A tyrosine lay on one strand of methylglyoxal synthase from Methanosarcinales, in a site it shared with histidines, isoleucines and several acidic residues. This was the surface facing an 83-residue minibinder. All the structures and binding effects described here were computed, and none was measured.

Target sequence: MFYEQDLNIKCDQICMGELTVKIHIALVVQEGMKDNLQKLVNEHKTVLSNNYIVSTKGTADYLHENTEIIVTEIVNSGQEGGDISIANMLLEGDIDVAIFLLNPIRYFPHCQDAYALMRVCNFKNIPLAMNMKTAGLILSNISRES

Starting binder: SEEERIERLVRELERILSEAAEVTIEVDRERGLVEVELVARDPDGRILLREVPSVYIRNLEVFAENAREKRDRFRRKAERARQ

Backbone model:
Amino acid sequence: MFYEQDLNIKCDQICMGELTVKIHIALVVQEGMKDNLQKLVNEHKTVLSNNYIVSTKGTADYLHENTEIIVTEIVNSGQEGGDISIANMLLEGDIDVAIFLLNPIRYFPHCQDAYALMRVCNFKNIPLAMNMKTAGLILSNISRES
Amino acid sequence: SEEERIERLVRELERILSEAAEVTIEVDRERGLVEVELVARDPDGRILLREVPSVYIRNLEVFAENAREKRDRFRRKAERARQ
Repeated sequence: MFYEQDLNIKCDQICMGELTVKIHIALVVQEGMKDNLQKLVNEHKTVLSNNYIVSTKGTADYLHENTEIIVTEIVNSGQEGGDISIANMLLEGDIDVAIFLLNPIRYFPHCQDAYALMRVCNFKNIPLAMNMKTAGLILSNISRES
Repeated sequence: SEEERIERLVRELERILSEAAEVTIEVDRERGLVEVELVARDPDGRILLREVPSVYIRNLEVFAENAREKRDRFRRKAERARQ
């Protein structure tokens, strides 16, 4: 019988027949950023398809309806707002990379939430992209070759 | 069949996640979603931690693939909440 903790990575590779290690990517866009999300997906489909994707409901609905990206988990906060749920997951170590596309048109209520996410990512030393160029650099770096 | 697939995956999720949480799983076929409620309580019955992740039915296998990790993370969060 195998030692499960010693073989977790090996078991995943054997069971899947691949040499990949999946990470958790939070992928969230603010209202008005759906075209940018589509472009990001078109440019990085392979890396987004090979990893676990966590999203808010609105982002997940768009991905589900308009792309082939599989959203692993939709954060369901009821009345709390999805951004708060993502921040909690970041604090708890549930997310390895955060992509949070902010609407550049000024929108006072969202500034406080974005600042909170920046603070958490800095505290937890989690890569955070808040624009398309940074997201692209991060996703390109995640890509792996077997 | 599709119904057999959903039932199998829901039972698997309940089995794995129940090791760390009180689990309630609701399948909303009209919306195409599965909602998974995870609750941890103190001895007095007060809720210490509650999470309600959801997933599209067609993606249920991927959610289940991550279930043991989700169980372990929920257990750790509940442990910290008891401190």

In the starting model, the binder's fourth strand paired with the target's backbone at Ile74. Its second helix crossed that tyrosine, Tyr52, and reached the target's Glu92 and Asp94. Each candidate was made from the best design so far, the incumbent.

## Candidate 1: Leu33 and Phe63

The binder's Leu33, which grazed target Lys57 and Ile74 from the second strand, went to Phe. Its helical Phe63, resting on target Glu73, went to Leu. Given these substitutions, the candidate was expected to fall far short of the incumbent in binding. No reliable complex emerged. Crowding at 33 or lost packing at 63 could have been responsible.

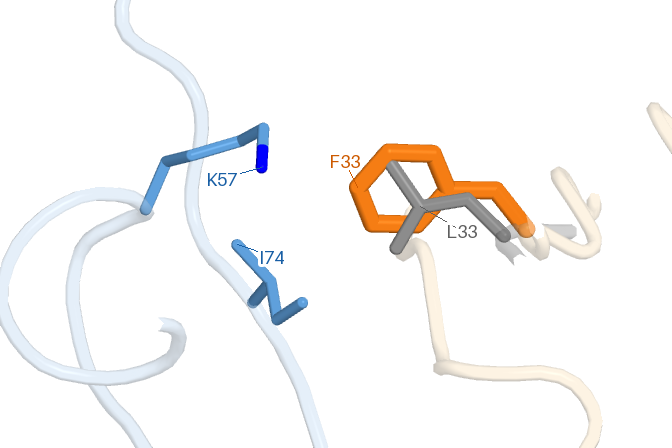
Binder Leu33 to Phe near target Lys57 and Ile74, with the old side chain gray, the new one orange and target residues blue. In every panel, a dashed line is a polar contact in that particular model; the text counts only contacts that most of the models share.

## Candidate 2: Phe63 and Glu65

On the binder's second helix, Phe63 to Gln replaced the ring against target Glu73, and Glu65 to Trp replaced the salt bridge partner of target Lys22. In silico, affinity declined steeply. The binder had no dependable placement, perhaps because a packing surface and a charge pair were removed together.

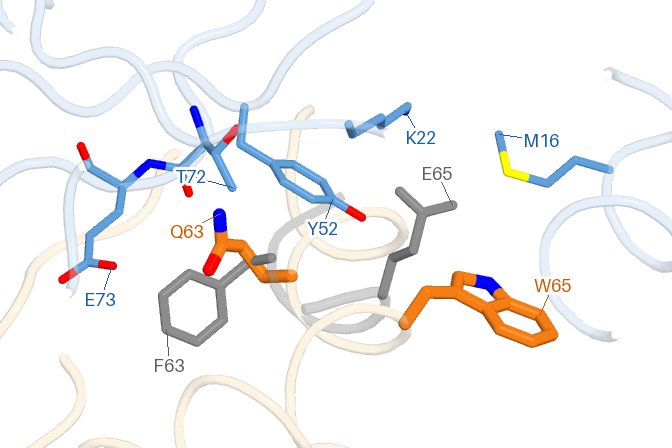
Binder Glu65 to Trp and Phe63 to Gln, laid onto the earlier pose, with target Lys22, Tyr52 and Glu73.

## Candidate 3: Ser54 and Lys70

Ser54 to Pro altered the binder strand where its backbone bonded to target Ile74, and Lys70 to Arg altered a helical residue paired with target Glu73. The computed result was much weaker binding, with no convincing pose. Proline lacks an amide hydrogen and suits strands poorly, making it the likelier culprit, though it was not tested alone.

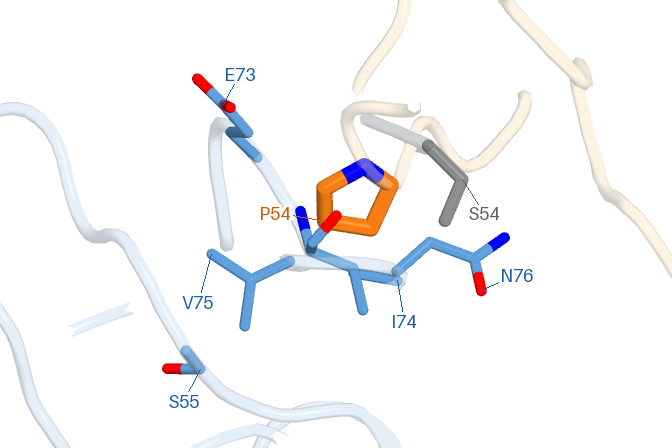
Binder Ser54 to Pro, laid onto the earlier pose, with target Glu73, Ile74 and Asn76.

## Candidate 4: Ser54 and Glu69

The binder's Ser54, backbone partner of target Ile74, became Asn, while Glu69, brushing target His24, became Gly. Given this pair, binding was expected to trail the incumbent's badly. The model found no trustworthy arrangement. Asparagine tends to disfavor strands and glycine loosens helices, so either might have unsettled the binding face.

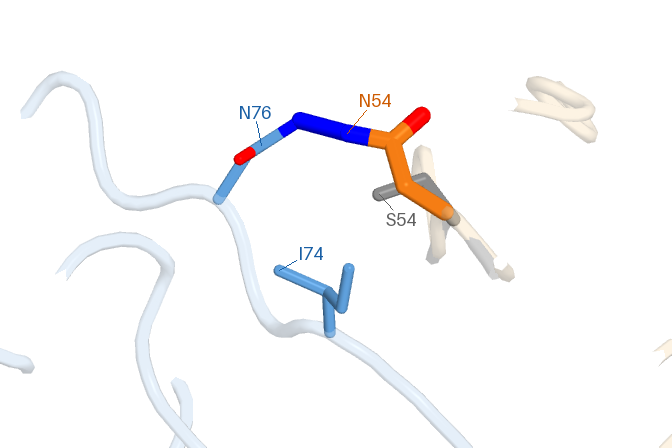
Binder Ser54 to Asn beside target Ile74 and Asn76.

## Candidate 5: Glu65 and Lys70

Glu65 to Tyr and Lys70 to Ile removed the binder charges that formed salt bridges with target Lys22 and Glu73, respectively. In silico, affinity improved, and this candidate became the incumbent.

The binder's Tyr65 found no lasting partner, and its Ile70 only skimmed target Tyr52. Nearby, binder Arg73 took over the bridge to target Glu73, and Glu69 replaced Asn66 in bonding to target His24, while binder Val62 lost its packing against target Tyr52 and Thr72. Neighbors may have compensated for the missing charges, but the contacts did not clearly explain a gain.

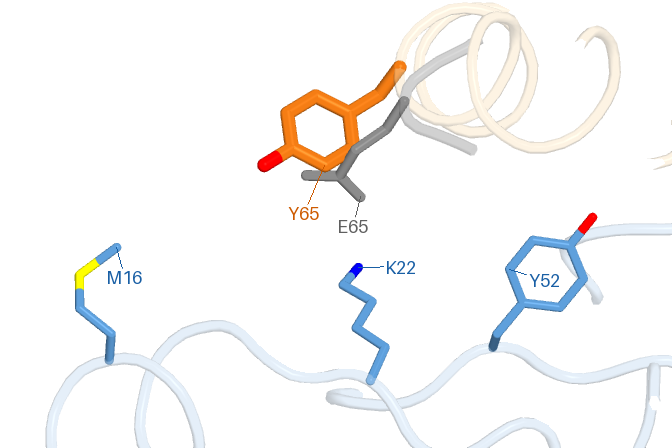
Binder Glu65 to Tyr with target Met16, Lys22 and Tyr52.

## Candidate 6: Pro53 and Asn59

Pro53 to Glu and Asn59 to Asp changed binder loop residues that leaned on target Glu73 and Ile70, respectively. Binding was computed to be far weaker. The binder docked differently, with Glu53 against target Lys22 and Tyr52, and Asp59 against target Thr20. Added negative charge near the target's Glu73 may have discouraged the original pose.

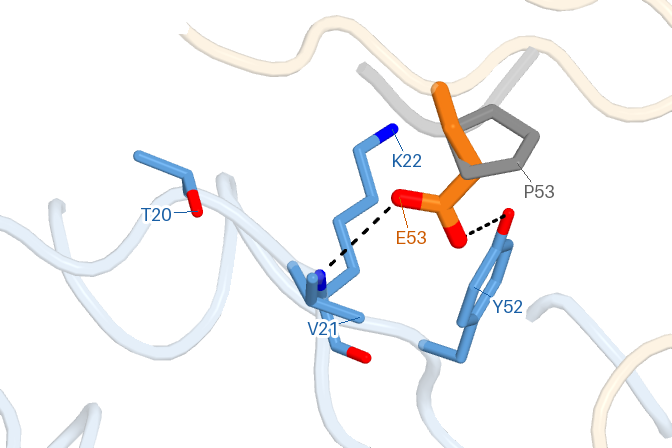
Binder Pro53 to Glu, with the old binder laid onto the new pose, near target Thr20, Lys22 and Tyr52.

## Candidate 7: Glu69

Glu69 to Tyr changed a single residue of the binder's second helix, one hydrogen bonded to target His24. Given this substitution, the candidate was expected to surpass the incumbent in binding, and it was carried forward.

The new ring settled against target His24 and Tyr52, and binder Arg76 gained a salt bridge to target Asp94. A broad aromatic side chain probably suited the target's neighboring rings better than a flexible acid had.

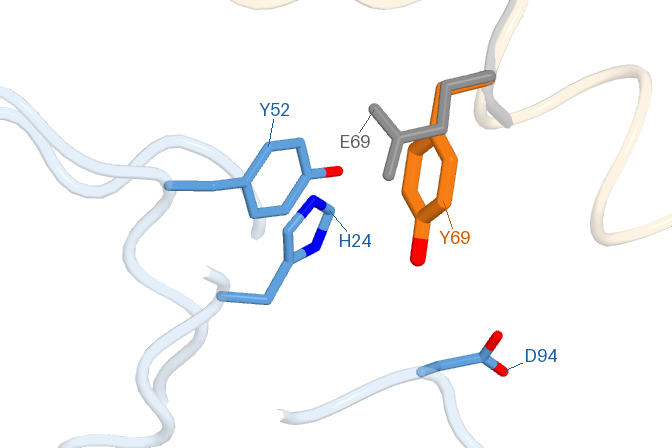
Binder Glu69 to Tyr, with the old binder laid onto the new pose, near target His24, Tyr52 and Asp94.

## Candidate 8: Tyr56 and Asn59

Tyr56 to Thr shortened a binder strand residue that lay against target Ala60, His64 and Ile74 and hydrogen bonded to Asp61. Asn59 to Met changed the loop touching target Ile70. In silico, affinity dropped sharply, and no credible complex formed. Threonine probably could not span the space the ring had filled, although methionine may have contributed.

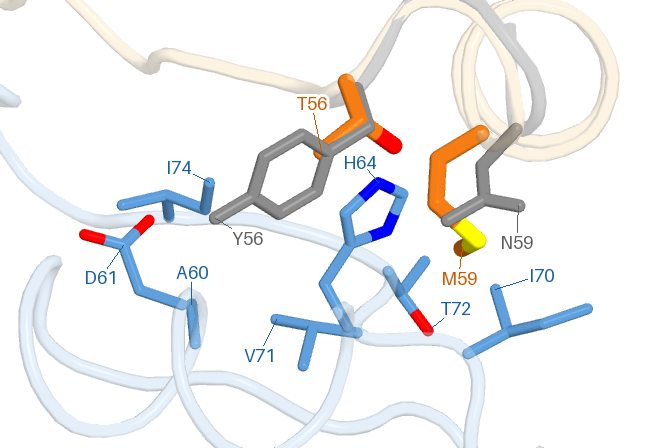
Binder Tyr56 to Thr and Asn59 to Met, laid onto the earlier pose, with target Asp61, His64, Ile70 and Ile74.

## Candidate 9: Phe63 and Asn66

The binder's Phe63, now just reaching target Thr72, went to Leu, and its Asn66, against target Tyr52, went to Gln. The calculation gave much weaker binding and left the pose uncertain. Every candidate lacking Phe63 had fared poorly, suggesting a role beyond its light contacts, but each also carried another substitution.

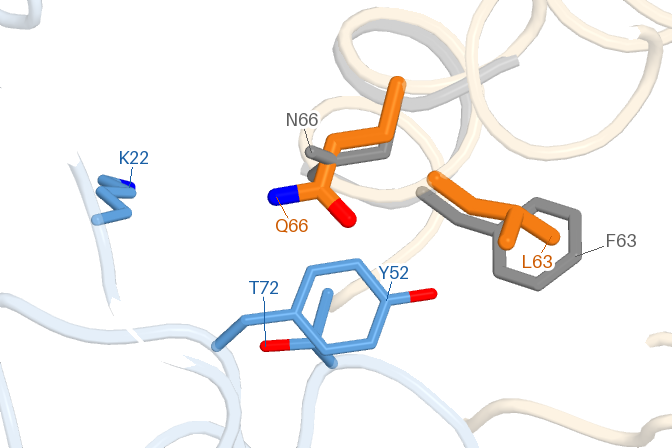
Binder Asn66 to Gln and Phe63 to Leu, laid onto the earlier pose, with target Lys22, Tyr52 and Thr72.

## Candidate 10: Lys77

Lys77 to Ile replaced a residue late in the binder's second helix that touched target Glu92 and formed a salt bridge with Asp94. Given isoleucine there, the candidate was expected to bind far less well than the incumbent. It could not be placed reliably. A branched, uncharged side chain was plausibly a poor match for this acidic patch.

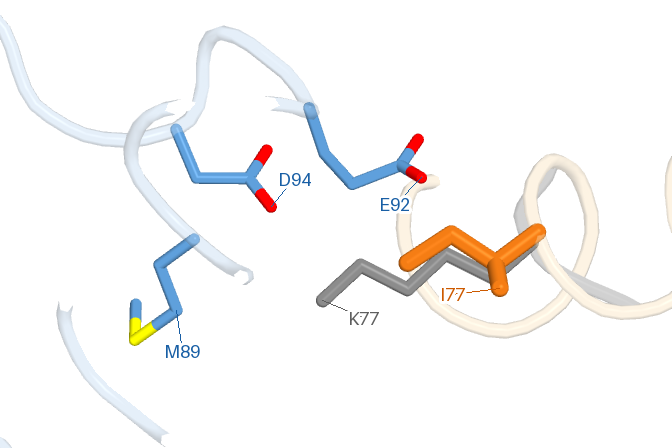
Binder Lys77 to Ile, laid onto the earlier pose, with target Met89, Glu92 and Asp94.

## Candidate 11: Arg73

Arg73 to Lys kept the charge of a binder residue that bridged to target Glu73 and lay against Asp94. In silico, affinity declined greatly.

Lysine preserved those contacts and reached target Met89, while binder Tyr69 gained a hydrogen bond to target Asp94. However, binder Lys77 lost its bridge to that aspartate, and Tyr56 its bond to the backbone of target Asp61. Arginine's longer reach and flat tip may have seated the helix better, though the contacts hardly explained so large a loss.

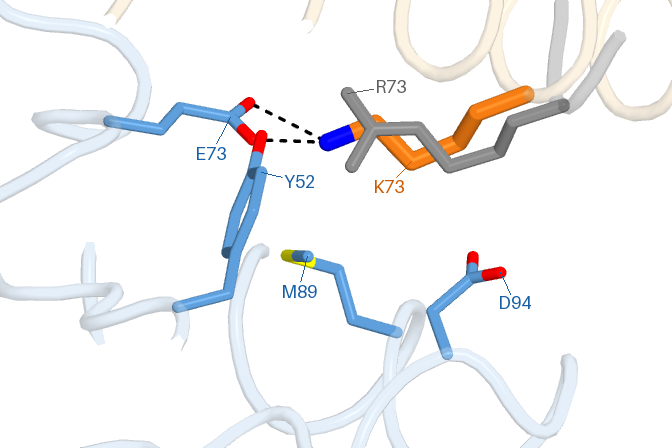
Binder Arg73 to Lys with target Glu73, Met89 and Asp94.

## Candidate 12: Leu33 and Lys77

The binder's Leu33, at the fringe of target Lys57 and Ile74, became Glu, and its Lys77, engaging target Glu92 and Asp94, became Met. Computed binding was much weaker.

Glu33 formed a salt bridge with target Lys57 but sat near the like-charged Asp61. Met77 kept only the contact with target Glu92. The pose shifted, bringing binder Phe63 onto target Glu73 and taking Tyr69 off target Tyr52. Repulsion, the lost positive charge or both may have outweighed the new bridge.

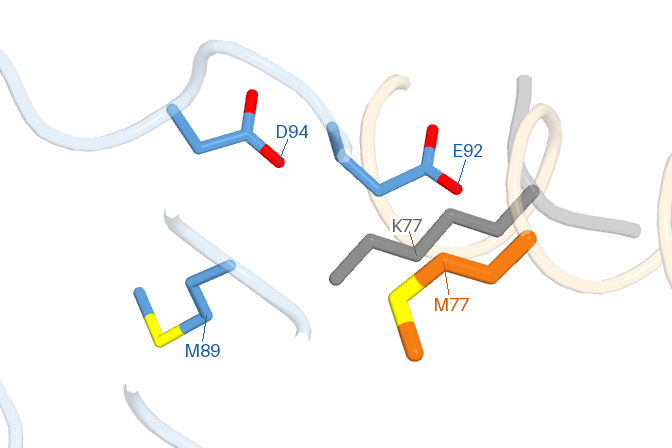
Binder Lys77 to Met with target Met89, Glu92 and Asp94.

## Candidate 13: Lys77

Lys77 to Arg revisited the binder position facing target Glu92 and Asp94. Given arginine, the candidate was expected to roughly equal the incumbent in binding, and lysine stayed.

Arg77 touched target Glu92 without bridging to Asp94. Binder Tyr69 bonded to that aspartate instead, and Arg80 packed against the glutamate. Alongside the isoleucine and methionine results, this suggested that positive charge mattered more than one particular bridge.

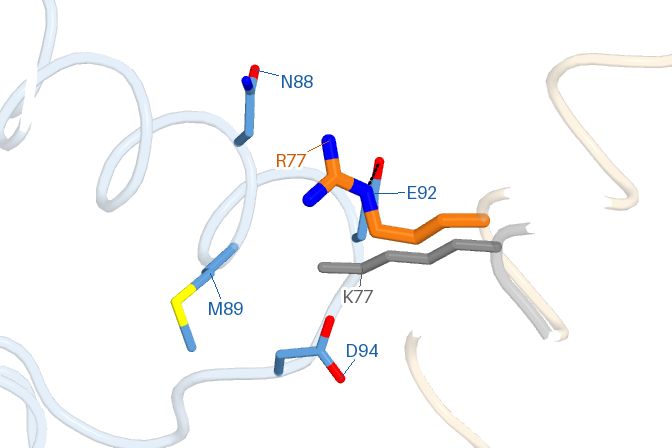
Binder Lys77 to Arg with target Met89, Glu92 and Asp94.

## Candidate 14: Arg76

Arg76 to Leu changed the adjacent binder residue, which formed a salt bridge with target Asp94. In silico, affinity fell far below the incumbent's, with no well-defined complex. Again, the acidic patch appeared to prefer a positive side chain to a hydrophobic one.

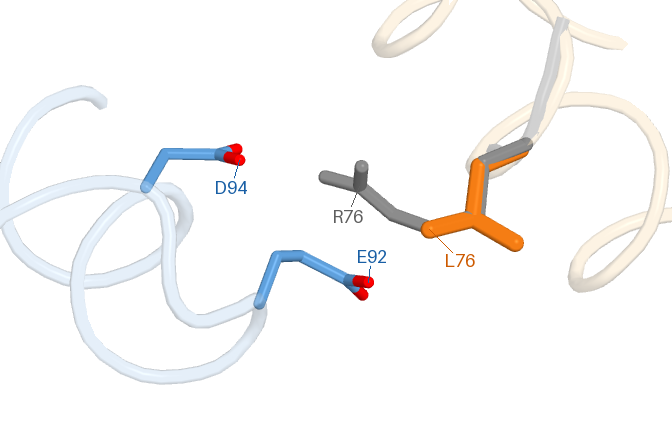
Binder Arg76 to Leu, laid onto the earlier pose, with target Glu92 and Asp94.

## Candidate 15: Tyr69 and Ile70

The binder's Tyr69, nestled against target His24 and Tyr52, went to Lys, and its Ile70, skimming the same tyrosine, went to Phe. The computation indicated far weaker binding.

Lys69 scarcely reached target Tyr52, and Phe70 only brushed target Thr72 and Glu73. Binder Val62 also slipped off target Ile70. Losing the ring at 69 was a plausible cause, and a ring next door apparently could not replace it.

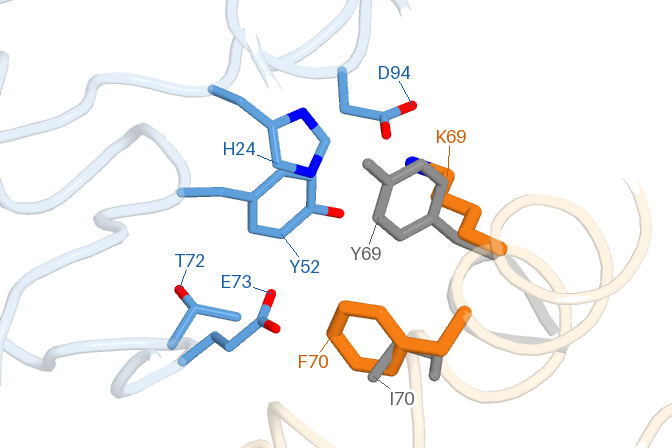
Binder Tyr69 to Lys and Ile70 to Phe with target His24, Tyr52, Thr72 and Glu73.

## Candidate 16: Glu7 and Ser54

Glu7 to Ala changed a residue of the binder's first helix with no persistent target contact, and Ser54 to Gly changed the backbone partner of target Ile74. Given both, binding was expected to fall far short of the incumbent's.

Gly54 kept the backbone bond, and binder Val52 added one to target Ser77, although Tyr69 left target Tyr52. These contacts did not account for the size of the drop. Glycine may have made the strand too flexible.

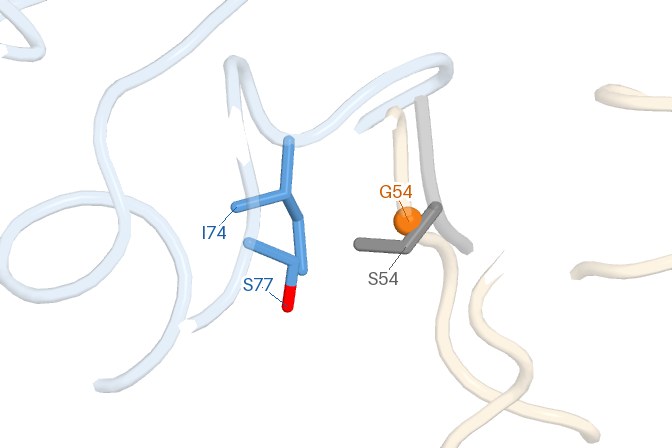
Binder Ser54 to Gly with target Ile74 and Ser77.

## Candidate 17: Arg58 and Asn66

The binder's loop residue Arg58, which touched target His64 and hydrogen bonded to its ring and backbone, became Gln. Its Asn66, against target Tyr52, became Gly. In silico, affinity declined relative to the incumbent. Gln58 kept the packing without the hydrogen bonds, and Gly66 made no sustained contact. Either loss could have contributed.

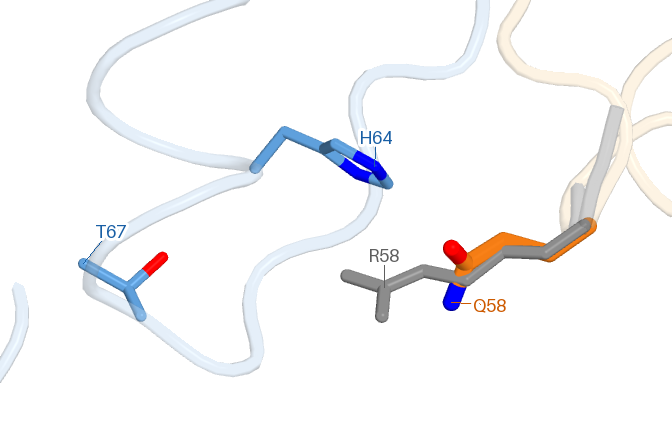
Binder Arg58 to Gln with target His64 and Thr67.

## Candidate 18: Val55 and Tyr65

Val55 to Thr changed a binder strand residue loosely adjoining target Val71, Thr72 and Ile74. Tyr65 to Glu restored the starting residue where tyrosine merely grazed target Glu18. Binding was computed to be tighter, and both substitutions were kept.

Thr55 hydrogen bonded to the backbone of target Val71 and Thr72, while Glu65 regained its bridge to target Lys22 and lay against Tyr52. Binder Tyr56 and Asn59 added bonds to the target's backbone, although Tyr69 left target Tyr52 and Lys77 left the acidic patch. Threonine resembles valine but carries a hydroxyl, which likely suited the exposed backbone. Its share of the gain could not be separated from glutamate's.

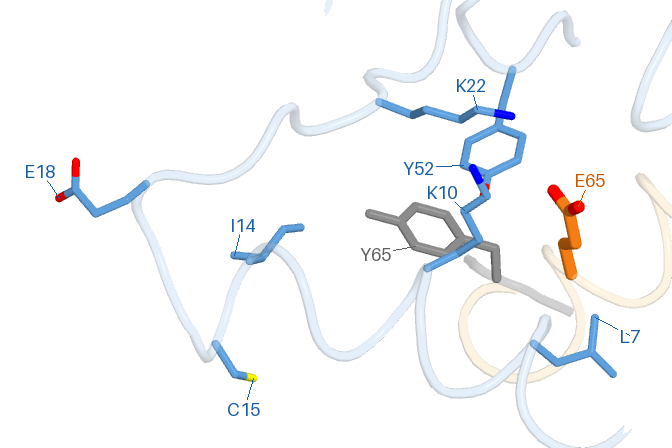
Binder Tyr65 to Glu with target Glu18, Lys22 and Tyr52.

## Candidate 19: Glu65 and Asn66

Leucine replaced both the binder's Glu65, which engaged target Lys22 and Tyr52, and its Asn66, now bonded to target His24 and touching Thr72. Given these substitutions, the candidate was expected to lag far behind the incumbent in binding.

Leu65 had no stable partner, while Leu66 met target Tyr52 and Thr72. The binder shifted, and its Thr55 lost the bond to target Val71. The polar pair may have helped hold the helix in register.

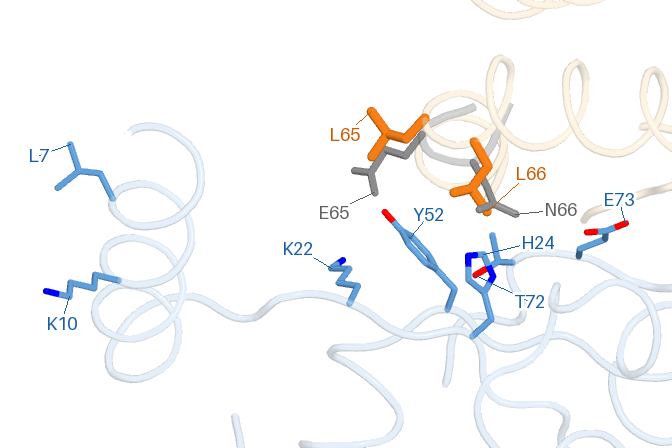
Binder Asn66 to Leu and Glu65 to Leu with target Lys22, His24, Tyr52 and Thr72.

## What the predictions favored

The best design was candidate 18: SEEERIERLVRELERILSEAAEVTIEVDRERGLVEVELVARDPDGRILLREVPSTYIRNLEVFAENARYIRDRFRRKAERARQ

It differed from the start by Val55 to Thr, Glu69 to Tyr and Lys70 to Ile. It was predicted to bind far better, with a confidently modelled interface.

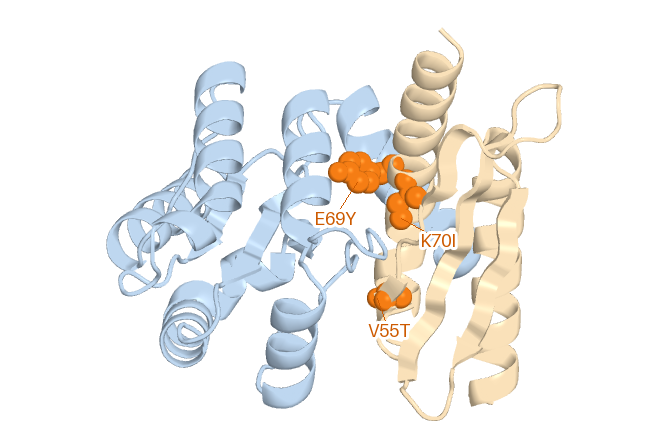
The final complex, with the target pale blue, the binder pale orange and side chains that differ from the start as orange spheres.

Along the binder's fourth strand, the predictions favored serine at 54 pairing with target Ile74, a small hydroxyl-bearing residue at 55 facing the target's backbone, and tyrosine at 56 reaching target Ala60, Asp61 and His64. In the following loop, Arg58 and Asn59 supplied hydrogen bonds to target His64 and Val71.

On the second helix, they favored hydrophobic residues at 62, 63 and 70 against the target's strand surface, with polar Glu65 and Asn66 meeting target Lys22 and His24. Those preferences rested on contacts or paired substitutions. Single substitutions gave firmer support for tyrosine at binder position 69 beside target His24, arginine at 73 bridging to target Glu73, and positive side chains at 76 and 77 near target Glu92 and Asp94, a patch that binder Arg80 also engaged.

The predictions argued against hydrophobic residues facing that acidic patch and against shortening binder Arg73 to lysine. More tentatively, they disfavored proline, asparagine or glycine at 54, acids at 53 and 59, and removing the binder's rings at 56, 63 and 69.